# An antibody Fv against a HigA family antidote protein

The starting design is an antibody Fv modelled across the helices and N-terminal loop of its target, an addiction module antidote protein of the HigA family from Pseudomonadota.

Target: MMNGNPLLAGLPPVHPGAILREDILPGVDLPKTEVARRLGVSRQTLYDLLDQKQPVTPQMALRLGRLFGNSAEFWANLQRDFDLRTLEVSMAAELAAIEPVAA

Starting design: VH: EVQLVQSGAEVKKPGASVKVSCKASGYAFTIFPIHWVRQAPGQGLEWIGGIDPKQGETVYRRKFQGRVTMTADTSTSTVYMELSSLRSEDTAVYYCARLFNQWGFDVWGQGTLVTVSS VL: DVQVTQSPSSLSASVGDRVTITCRSSQSLRYSLGINYLSWYLHKPGKAPQLLIYEASNRESGVPDRFSGSGSGTDFTLTISSLQPEDFATYYCMQLVQEPLTFGQGTKVEIK

Predicted complex (target, then binder):
């Protein structure tokens, strides 16, 4: 059956790093090195997130929320949605093997 | 600041067409779809359709199929909605809105009043 | 198509009141991960609509914590715990589990 809105569901899950790089940082007049400094993280840590190589951890969600004025929950929910939608695909066979508790 | 800025109010006669623009700024234009929602006087919000600006793929509500065309120009970060064969019941404020994943419409344009009258 | 119906169509309330608005869907909005694809909006004449609640219960950034959403499946509620002067507006729910995306008919909250 319909597994969600095809226009919505047909796009790949958006990693929080992409949202930071493409949605948040364009409106901020700071170089990335200064963003890392203000976040209290290494430049490598920030670049790994922006390049979608690392997740937003709860600690990073708090830092990002503080710096950019979003809630920590905003960042945590983005990461949760990305992880669940991505893993639902990659774990499909494994999940199909789990028998639901009968209704 | 993420913004969607729409073109100005239009007055049209029945049978004409209208093309409303929606210029995006403050974010990477192609990563989120842009949808159109209208509100006729005294009525609620009505979804018209949406466009993926990266691929140009569109979806339209069935009642508008054949009368609506949505396009995107990535060089100007602008989406257009054209509605043809206008009728008086098409009089409405037309909004563009950014669809943020499956959370909903997080950023809206200011609205464009389209008045269709004889 | 999925229909969503709001109740009430309008209400009158005083500043400080607790306000509850319901949204009922013709079919479940609960998607495969247990997430409910329902959002709530506030709309004042002459202004753009504003996203308040996403995924049935999560507040959008900048939305005051007096706004809360609850519910699952087919029955959803928006609650304003202590109504403020700026909250007089029309509220809409919208389902986004499948196209066409559909709004409730709206609930107008007026000052008593």
């Amino acid at each position: 059956m319909m597994n969600g809105n095809p226009l919505l569901a047909g796009l790949p899950p958006v990693h929080p790093g992409a949202i930071l790089r493409e949605d948040i940082l364009p409106g901020v007049d700071l170089p990335k090195t200064e963003v890392a400094r203000r976040l209290g993280v290494s430049r490598q840590t920030l670049y790994d997130l922006l390049d979608q190589k690392q997740p937003v951890t709860p600690q990073m969600a708090l830092r990002l929320g503080r710096l950019f004025g979003n809630s920590a929950e905003f960042w945590a929910n983005l990461q949760r949605d990305f992880d669940l939608r991505t893993l639902e695909v990659s774990m499909a066979a494994e999940l199909a093997a789990i028998e639901p508790v009968a209704a | 600041e993420v913004q969607l800025v729409q073109s100005g109010a239009e007055v049209k006669k029945p049978g004409a067409s209208v093309k409303v623009s929606c210029k995006a700024s403050g974010y990477a234009f192609t990563i989120f779809p842009i949808h159109w929602v209208r509100q006729a006087p005294g009525q609620g919000l009505e979804w018209i359709g949406g466009i993926d600006p990266k691929q140009g793929e569109t979806v339209y509500r069935r009642k508008f199929q054949g009368r609506v065309t949505m396009t995107a120009d990535t060089s100007t970060s602008t989406v257009y909605m054209e509605l043809s064969s206008l009728r008086s019941e098409d009089t409405a404020v037309y909004y563009c809105a950014r669809l943020f994943n499956q959370w909903g419409f997080d950023v809206w344009g200011q609205g464009t009043l389209v008045t269709v009258s004889s | 198509d999925v229909q969503v119906t709001q109740s009430p169509s309008s209400l009158s309330a005083s500043v400080g009141d607790r306000v509850t608005i319901t949204c009922r869907s013709s079919q479940s909005l609960r998607y495969s991960l247990g997430i409910n694809y329902l959002s709530w909006y506030l709309h004042k004449p002459g202004k753009a609509p504003q996203l308040l609640i996403y995924e049935a219960s999560n507040r959008e950034s900048g939305v005051p914590d007096r706004f809360s959403g609850s519910g699952s499946g087919t029955d959803f509620t928006l609650t304003i715990s202590s109504l403020q002067p700026e909250d007089f507006a029309t509220y809409y729910c919208m389902q986004l589990v499948q196209e066409p995306l559909t709004f409730g008919q709206g609930t107008k909250v007026e000052i008593k």

All structures and binding effects here are computed, not measured. The prefixes H: and L: mark the binder's heavy and light chains, and unprefixed residues belong to the target. Numbering runs sequentially along each chain, following no antibody scheme.

In CDR-H3, H:Phe100 and H:Trp103 lie against a helical surface that includes Ile19, Phe74 and Leu78, while H:Arg98 forms a salt bridge with Asp23. CDR-H1 sits by Glu22 and Asp23. The light chain meets the helical stretch from Asn77 to Glu88, as well as the N-terminal loop. Each variant makes one swap in the incumbent, the best design so far, and is compared with it.

## CDR-H3 and the light chain along the helices

H:Trp103 rests against Phe74, Asn77 and Leu78 and hydrogen-bonds to Asp81. Could H:Trp103Lys boost the binder's affinity for the target?

Result: No, predicted binding falls sharply, and the lysine cannot be placed reliably. Although it could in principle pair with Asp81, its thin chain is probably a poor substitute for the broad indole ring.

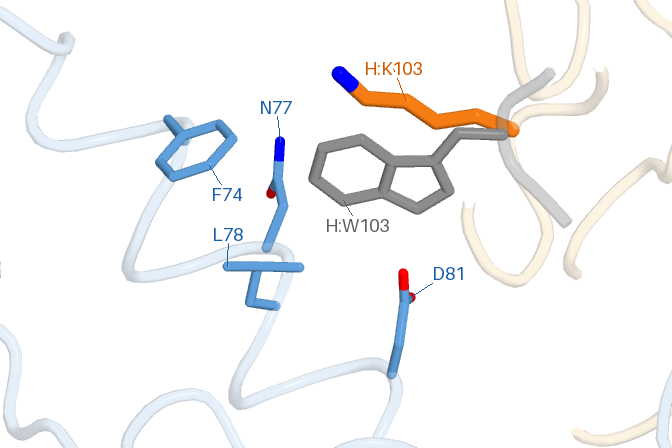
H:Trp103Lys is shown with the old side chain in gray, the new one in orange, and the target's Phe74, Asn77, Leu78 and Asp81 in blue. Here and below, any dashes link polar atoms that lie close in one sampled model; the description keeps to bonds found in a majority of the models.

The framework residue L:Tyr54 hydrogen-bonds to Asn77. How does L:Tyr54Gln alter the interaction?

Result: The modelled interaction is greatly diminished, and the new contacts are uncertain. Glutamine can also form hydrogen bonds, but it may lack the reach and rigidity of tyrosine.

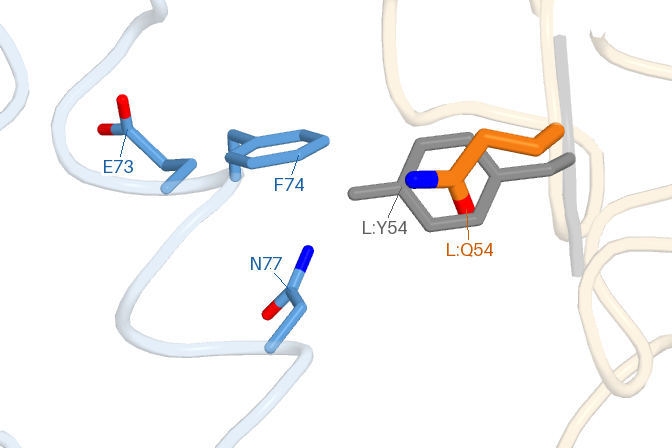
L:Tyr54Gln is shown with the target's Glu73, Phe74 and Asn77.

H:Phe100 nestles against Ile19 and Leu78. Does the H:Phe100Trp variant hold on to the target more tightly?

Result: Seemingly not; its predicted grip loosens greatly, and no dependable placement emerges. The swap preserves aromatic character, so the larger ring may simply crowd this hydrophobic spot.

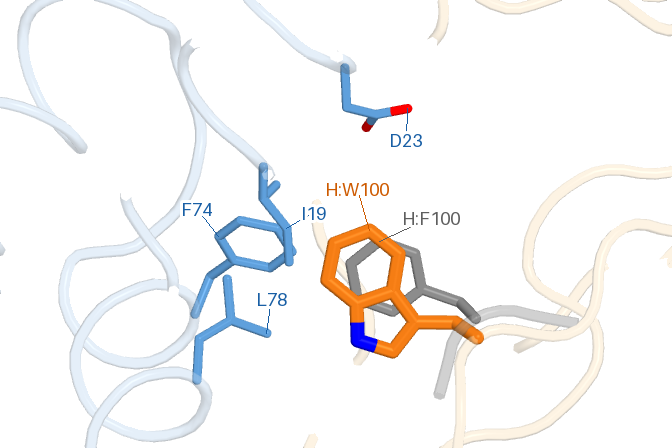
H:Phe100Trp is laid onto the earlier design's pose, with the target's Ile19, Asp23, Phe74 and Leu78.

In CDR-L1, L:Ser32 hydrogen-bonds to Glu88. Could L:Ser32Leu strengthen binding?

Result: No, binding is expected to be far weaker, with the geometry left unresolved. Leucine removes the hydroxyl and presumably puts nonpolar bulk beside a carboxylate that prefers water or a polar partner.

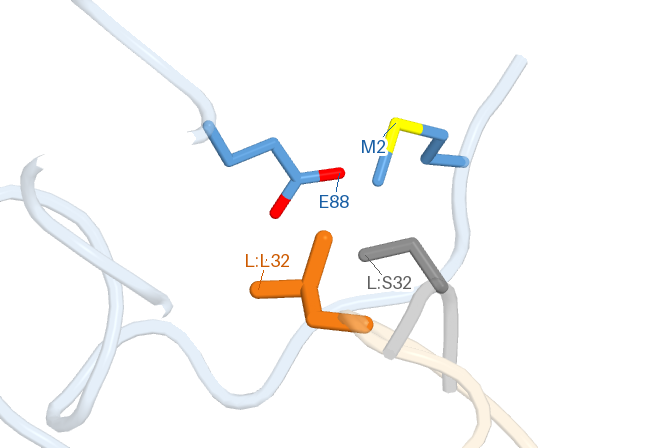
L:Ser32Leu appears with the target's Met2 and Glu88.

## The heavy-chain loops

H:Tyr27, in CDR-H1, leans on Asp23. How does H:Tyr27Lys change the interaction?

Result: It leaves the predicted interaction essentially unaltered, so the incumbent stays. The lysine only grazes Glu22 and Pro26, H:Val2 comes to rest against Asp23, and H:Asn101 loses touch with Val14. These changes may offset one another, and the added charge finds no salt bridge despite the nearby acids.

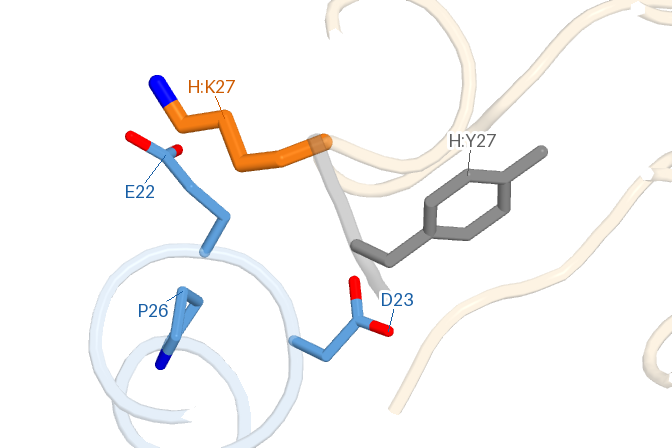
H:Tyr27Lys is shown with the target's Glu22, Asp23 and Pro26.

The ring of H:Phe100 contacts Ile19 and Leu78, both in helices. Does the H:Phe100Val variant grip the target more tightly?

Result: Seemingly not; its computed grip is far looser, and its position is unclear. Valine is hydrophobic but probably too short to span these residues. Since tryptophan also fares badly, the site appears to select for size and shape.

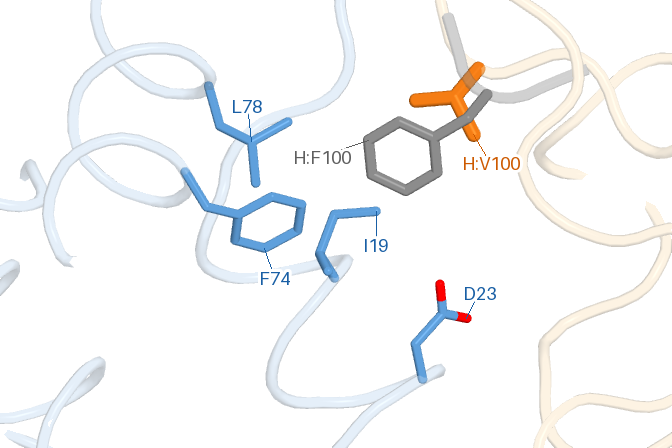
H:Phe100Val appears with the target's Ile19, Asp23, Phe74 and Leu78.

H:Gln102, in CDR-H3, touches Leu8 in the N-terminal loop. Could H:Gln102Trp raise affinity?

Result: No, predicted binding stays about level, and the swap is not kept. Tryptophan retains Leu8 and reaches Pro13 and Arg85, while L:Tyr37 gains a hydrogen bond to Arg85. The contacts do not explain why this wider footprint brings no benefit.

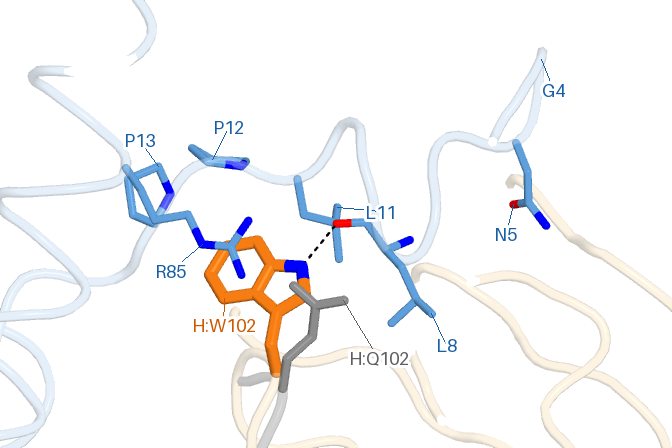
H:Gln102Trp is shown with target residues including Leu8, Pro13 and Arg85.

H:Trp103 combines a hydrogen bond to Asp81 with packing against Phe74, Asn77 and Leu78. What does H:Trp103Arg do to the interaction?

Result: The computed interaction is severely diminished, with no trustworthy arrangement to inspect. Arginine offers a flat group that donates hydrogen bonds, but, as with lysine, its charge is probably costly to bury against nonpolar residues.

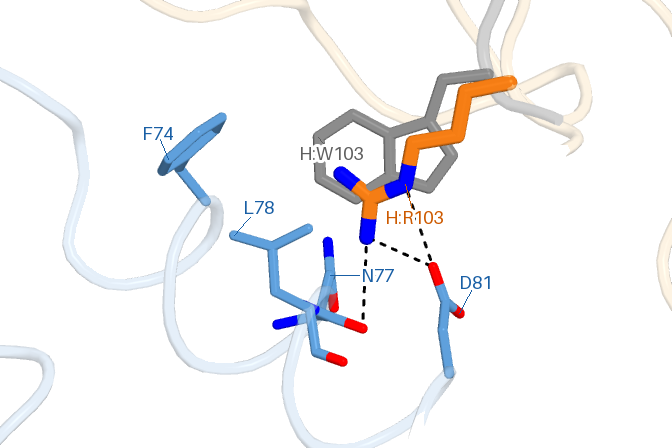
H:Trp103Arg appears with the target's Phe74, Asn77, Leu78 and Asp81.

## Charged helical residues and the CDR-H3 contacts

In CDR-L2, L:Glu55 forms a salt bridge with Arg80 while lying near the like-charged Asp81. Does the L:Glu55Asp variant hold the target more firmly?

Result: Seemingly not; its predicted grip loosens, and the aspartate's contacts cannot be assigned. The charge is unchanged, so the shorter chain may reach Arg80 less well without escaping repulsion from Asp81.

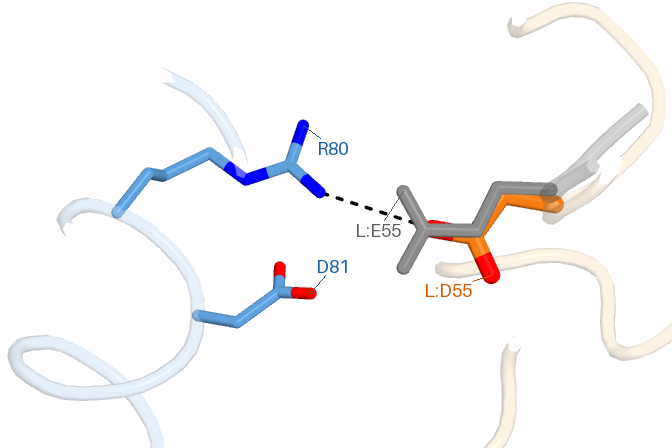
L:Glu55Asp is shown with the target's Arg80 and Asp81.

The small, polar L:Ser32 has Glu88 as its hydrogen-bond partner. Could L:Ser32Lys boost binding?

Result: No, it is predicted to reduce binding. The structure is too uncertain to establish a salt bridge with Glu88. The loss is milder than with leucine, which suggests that extra bulk fits poorly here and that a complementary charge only partly compensates.

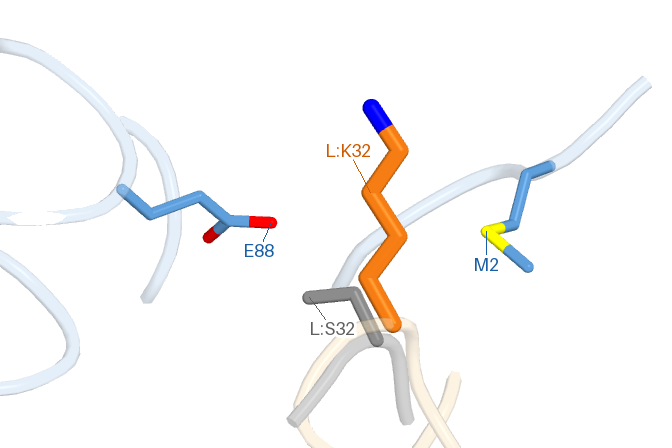
L:Ser32Lys appears with the target's Met2 and Glu88.

H:Trp103 covers Phe74, Asn77 and Leu78 and bonds to Asp81. How does H:Trp103Asn affect the interaction?

Result: The predicted interaction is greatly diminished, and the asparagine has no well-defined placement. Because this neutral hydrogen-bond donor also fares badly, charge alone cannot account for the losses here. The likely common cause is removal of the large aromatic surface.

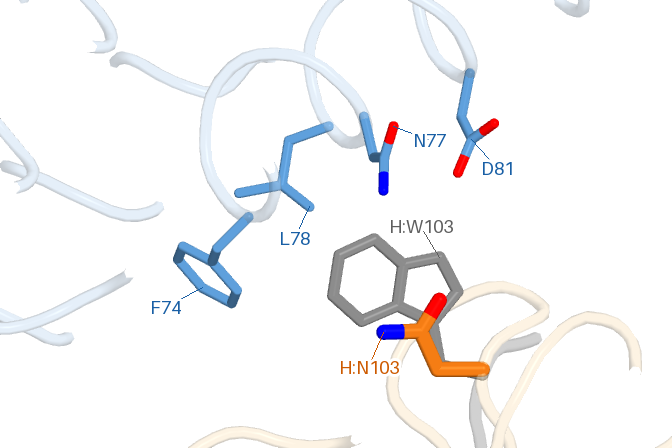
H:Trp103Asn is shown with the target's Phe74, Asn77, Leu78 and Asp81.

H:Leu99, in CDR-H3, sits against Leu8. Does the H:Leu99Val variant hold on more tightly?

Result: Seemingly not; its modelled grip stays similar, and the incumbent remains. Valine still meets Leu8, although H:Asn101 loses its contact with Val14. A smaller aliphatic side chain appears to be sufficient here.

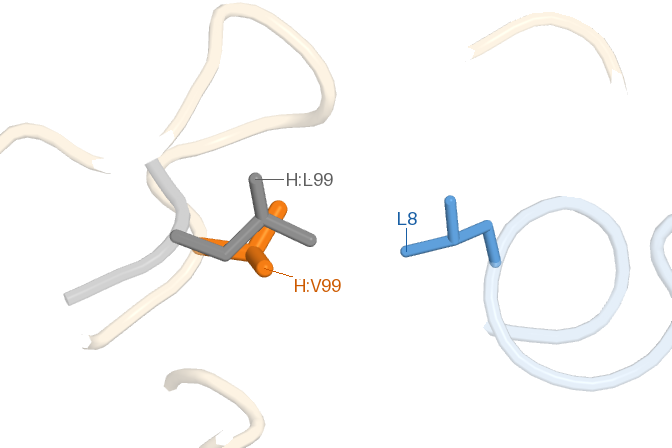
H:Leu99Val appears with the target's Leu8.

## CDR-L3 and CDR-H1

L:Glu99, in CDR-L3, lies along Asn5 and Pro6 of the N-terminal loop. Could L:Glu99Asp improve affinity?

Result: No, binding is expected to weaken, and the new geometry is unsettled. Aspartate keeps the charge but is a methylene shorter, which may leave it less able to lie along the loop.

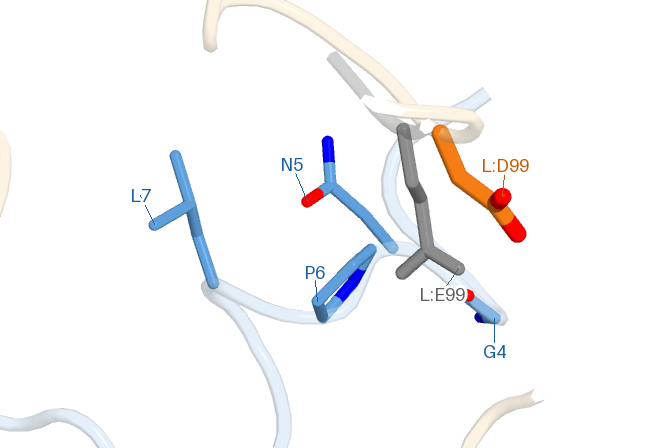
L:Glu99Asp is shown with the target's Gly4, Asn5, Pro6 and Leu7.

The partners of L:Glu99, Asn5 and Pro6, are both uncharged. How does L:Glu99Arg alter the interaction?

Result: The computed interaction is diminished, and the arginine cannot be located with confidence. Neither a shorter acid nor a longer base matches glutamate, so its particular combination of length and polarity may matter.

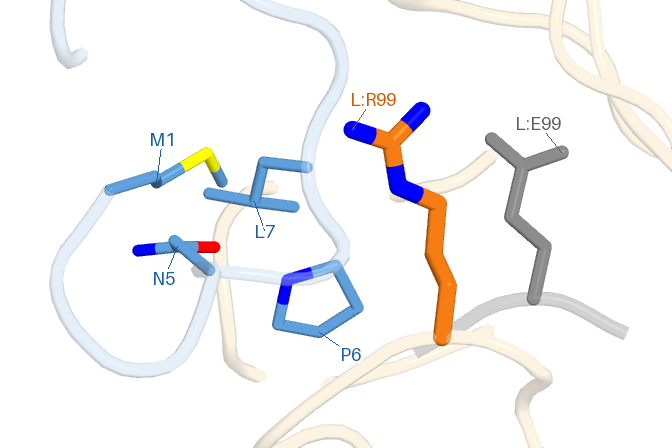
L:Glu99Arg appears with the target's Met1, Asn5, Pro6 and Leu7.

In CDR-H1, H:Ala28 rests against Glu22, and their backbones share a hydrogen bond. Does the H:Ala28Gly variant hold on to the target more tightly?

Result: Seemingly yes; its predicted grip tightens, and it becomes the incumbent. The backbone hydrogen bond survives while the packing against Glu22 disappears, so the contacts alone do not explain the gain. Glycine's conformational freedom may let the loop make that bond with less strain.

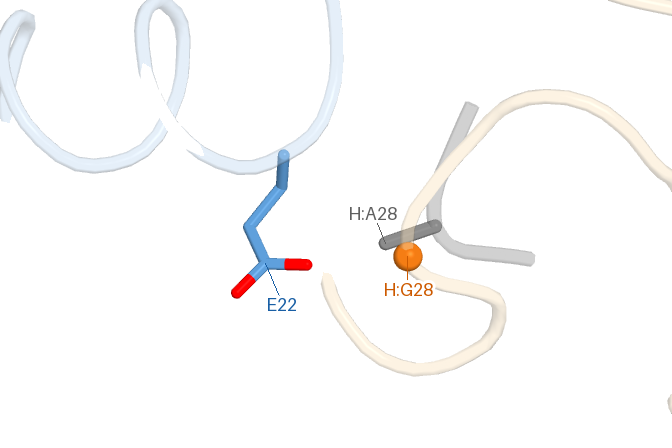
H:Ala28Gly is shown with the target's Glu22.

In the incumbent, which now carries H:Gly28, L:Val97 of CDR-L3 only brushes Asn5. Could L:Val97Trp boost affinity?

Result: Yes, predicted binding rises greatly, and the swap is kept. Tryptophan lies against Met2 and Asn3, and L:Tyr31 replaces L:Ser32 as a hydrogen-bond partner of Glu88. The large ring probably engages surface that valine cannot reach, though the shift in CDR-L1 may also contribute.

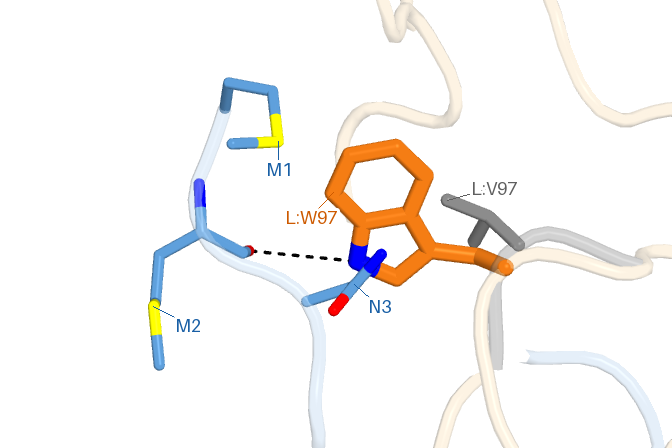
L:Val97Trp appears with the target's Met1, Met2 and Asn3.

## The whole interface

The best design overall is H:Ala28Gly + L:Val97Trp. It is predicted to bind far better than the starting design, and its interface is modelled with confidence.

Final design: VH: EVQLVQSGAEVKKPGASVKVSCKASGYGFTIFPIHWVRQAPGQGLEWIGGIDPKQGETVYRRKFQGRVTMTADTSTSTVYMELSSLRSEDTAVYYCARLFNQWGFDVWGQGTLVTVSS VL: DVQVTQSPSSLSASVGDRVTITCRSSQSLRYSLGINYLSWYLHKPGKAPQLLIYEASNRESGVPDRFSGSGSGTDFTLTISSLQPEDFATYYCMQLWQEPLTFGQGTKVEIK

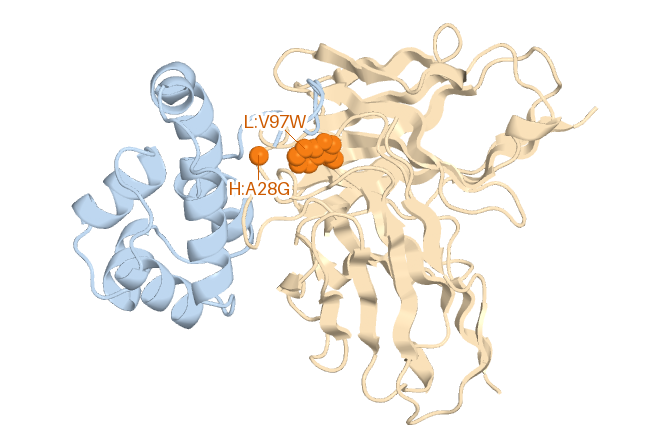
The whole final complex is shown with the target in pale blue, the binder in pale orange, and the side chains that differ from the start as orange spheres.

Against this target, the predictions favor a closely fitted aromatic core on the helical surface around Ile19, Phe74 and Leu78. H:Phe100 supplies a ring of suitable size, and H:Trp103 supplies a broad face along with a hydrogen bond to Asp81. Around that core, the best design retains salt bridges from H:Arg98 to Asp23 and from L:Glu55 to Arg80.

They also favor glycine at H:28, where the backbone makes the contact, and tryptophan at L:97, facing the target's N-terminus. Glutamate suits L:99, which in the final model touches Pro6 and hydrogen-bonds to the backbone of Leu8. L:Tyr54 and L:Ser32 are preferred over the replacements tried in the starting design, although their original hydrogen bonds do not appear in the final model.

The predictions argue against resizing H:Phe100, trading H:Trp103 for a polar or charged residue, shortening L:Glu55 or L:Glu99, placing arginine at L:99, or adding bulk at L:32. Positions H:27, H:99 and H:102 tolerate the swaps tried but gain nothing from them, so neither extra contact nor a nearby opposite charge is enough by itself to improve predicted binding.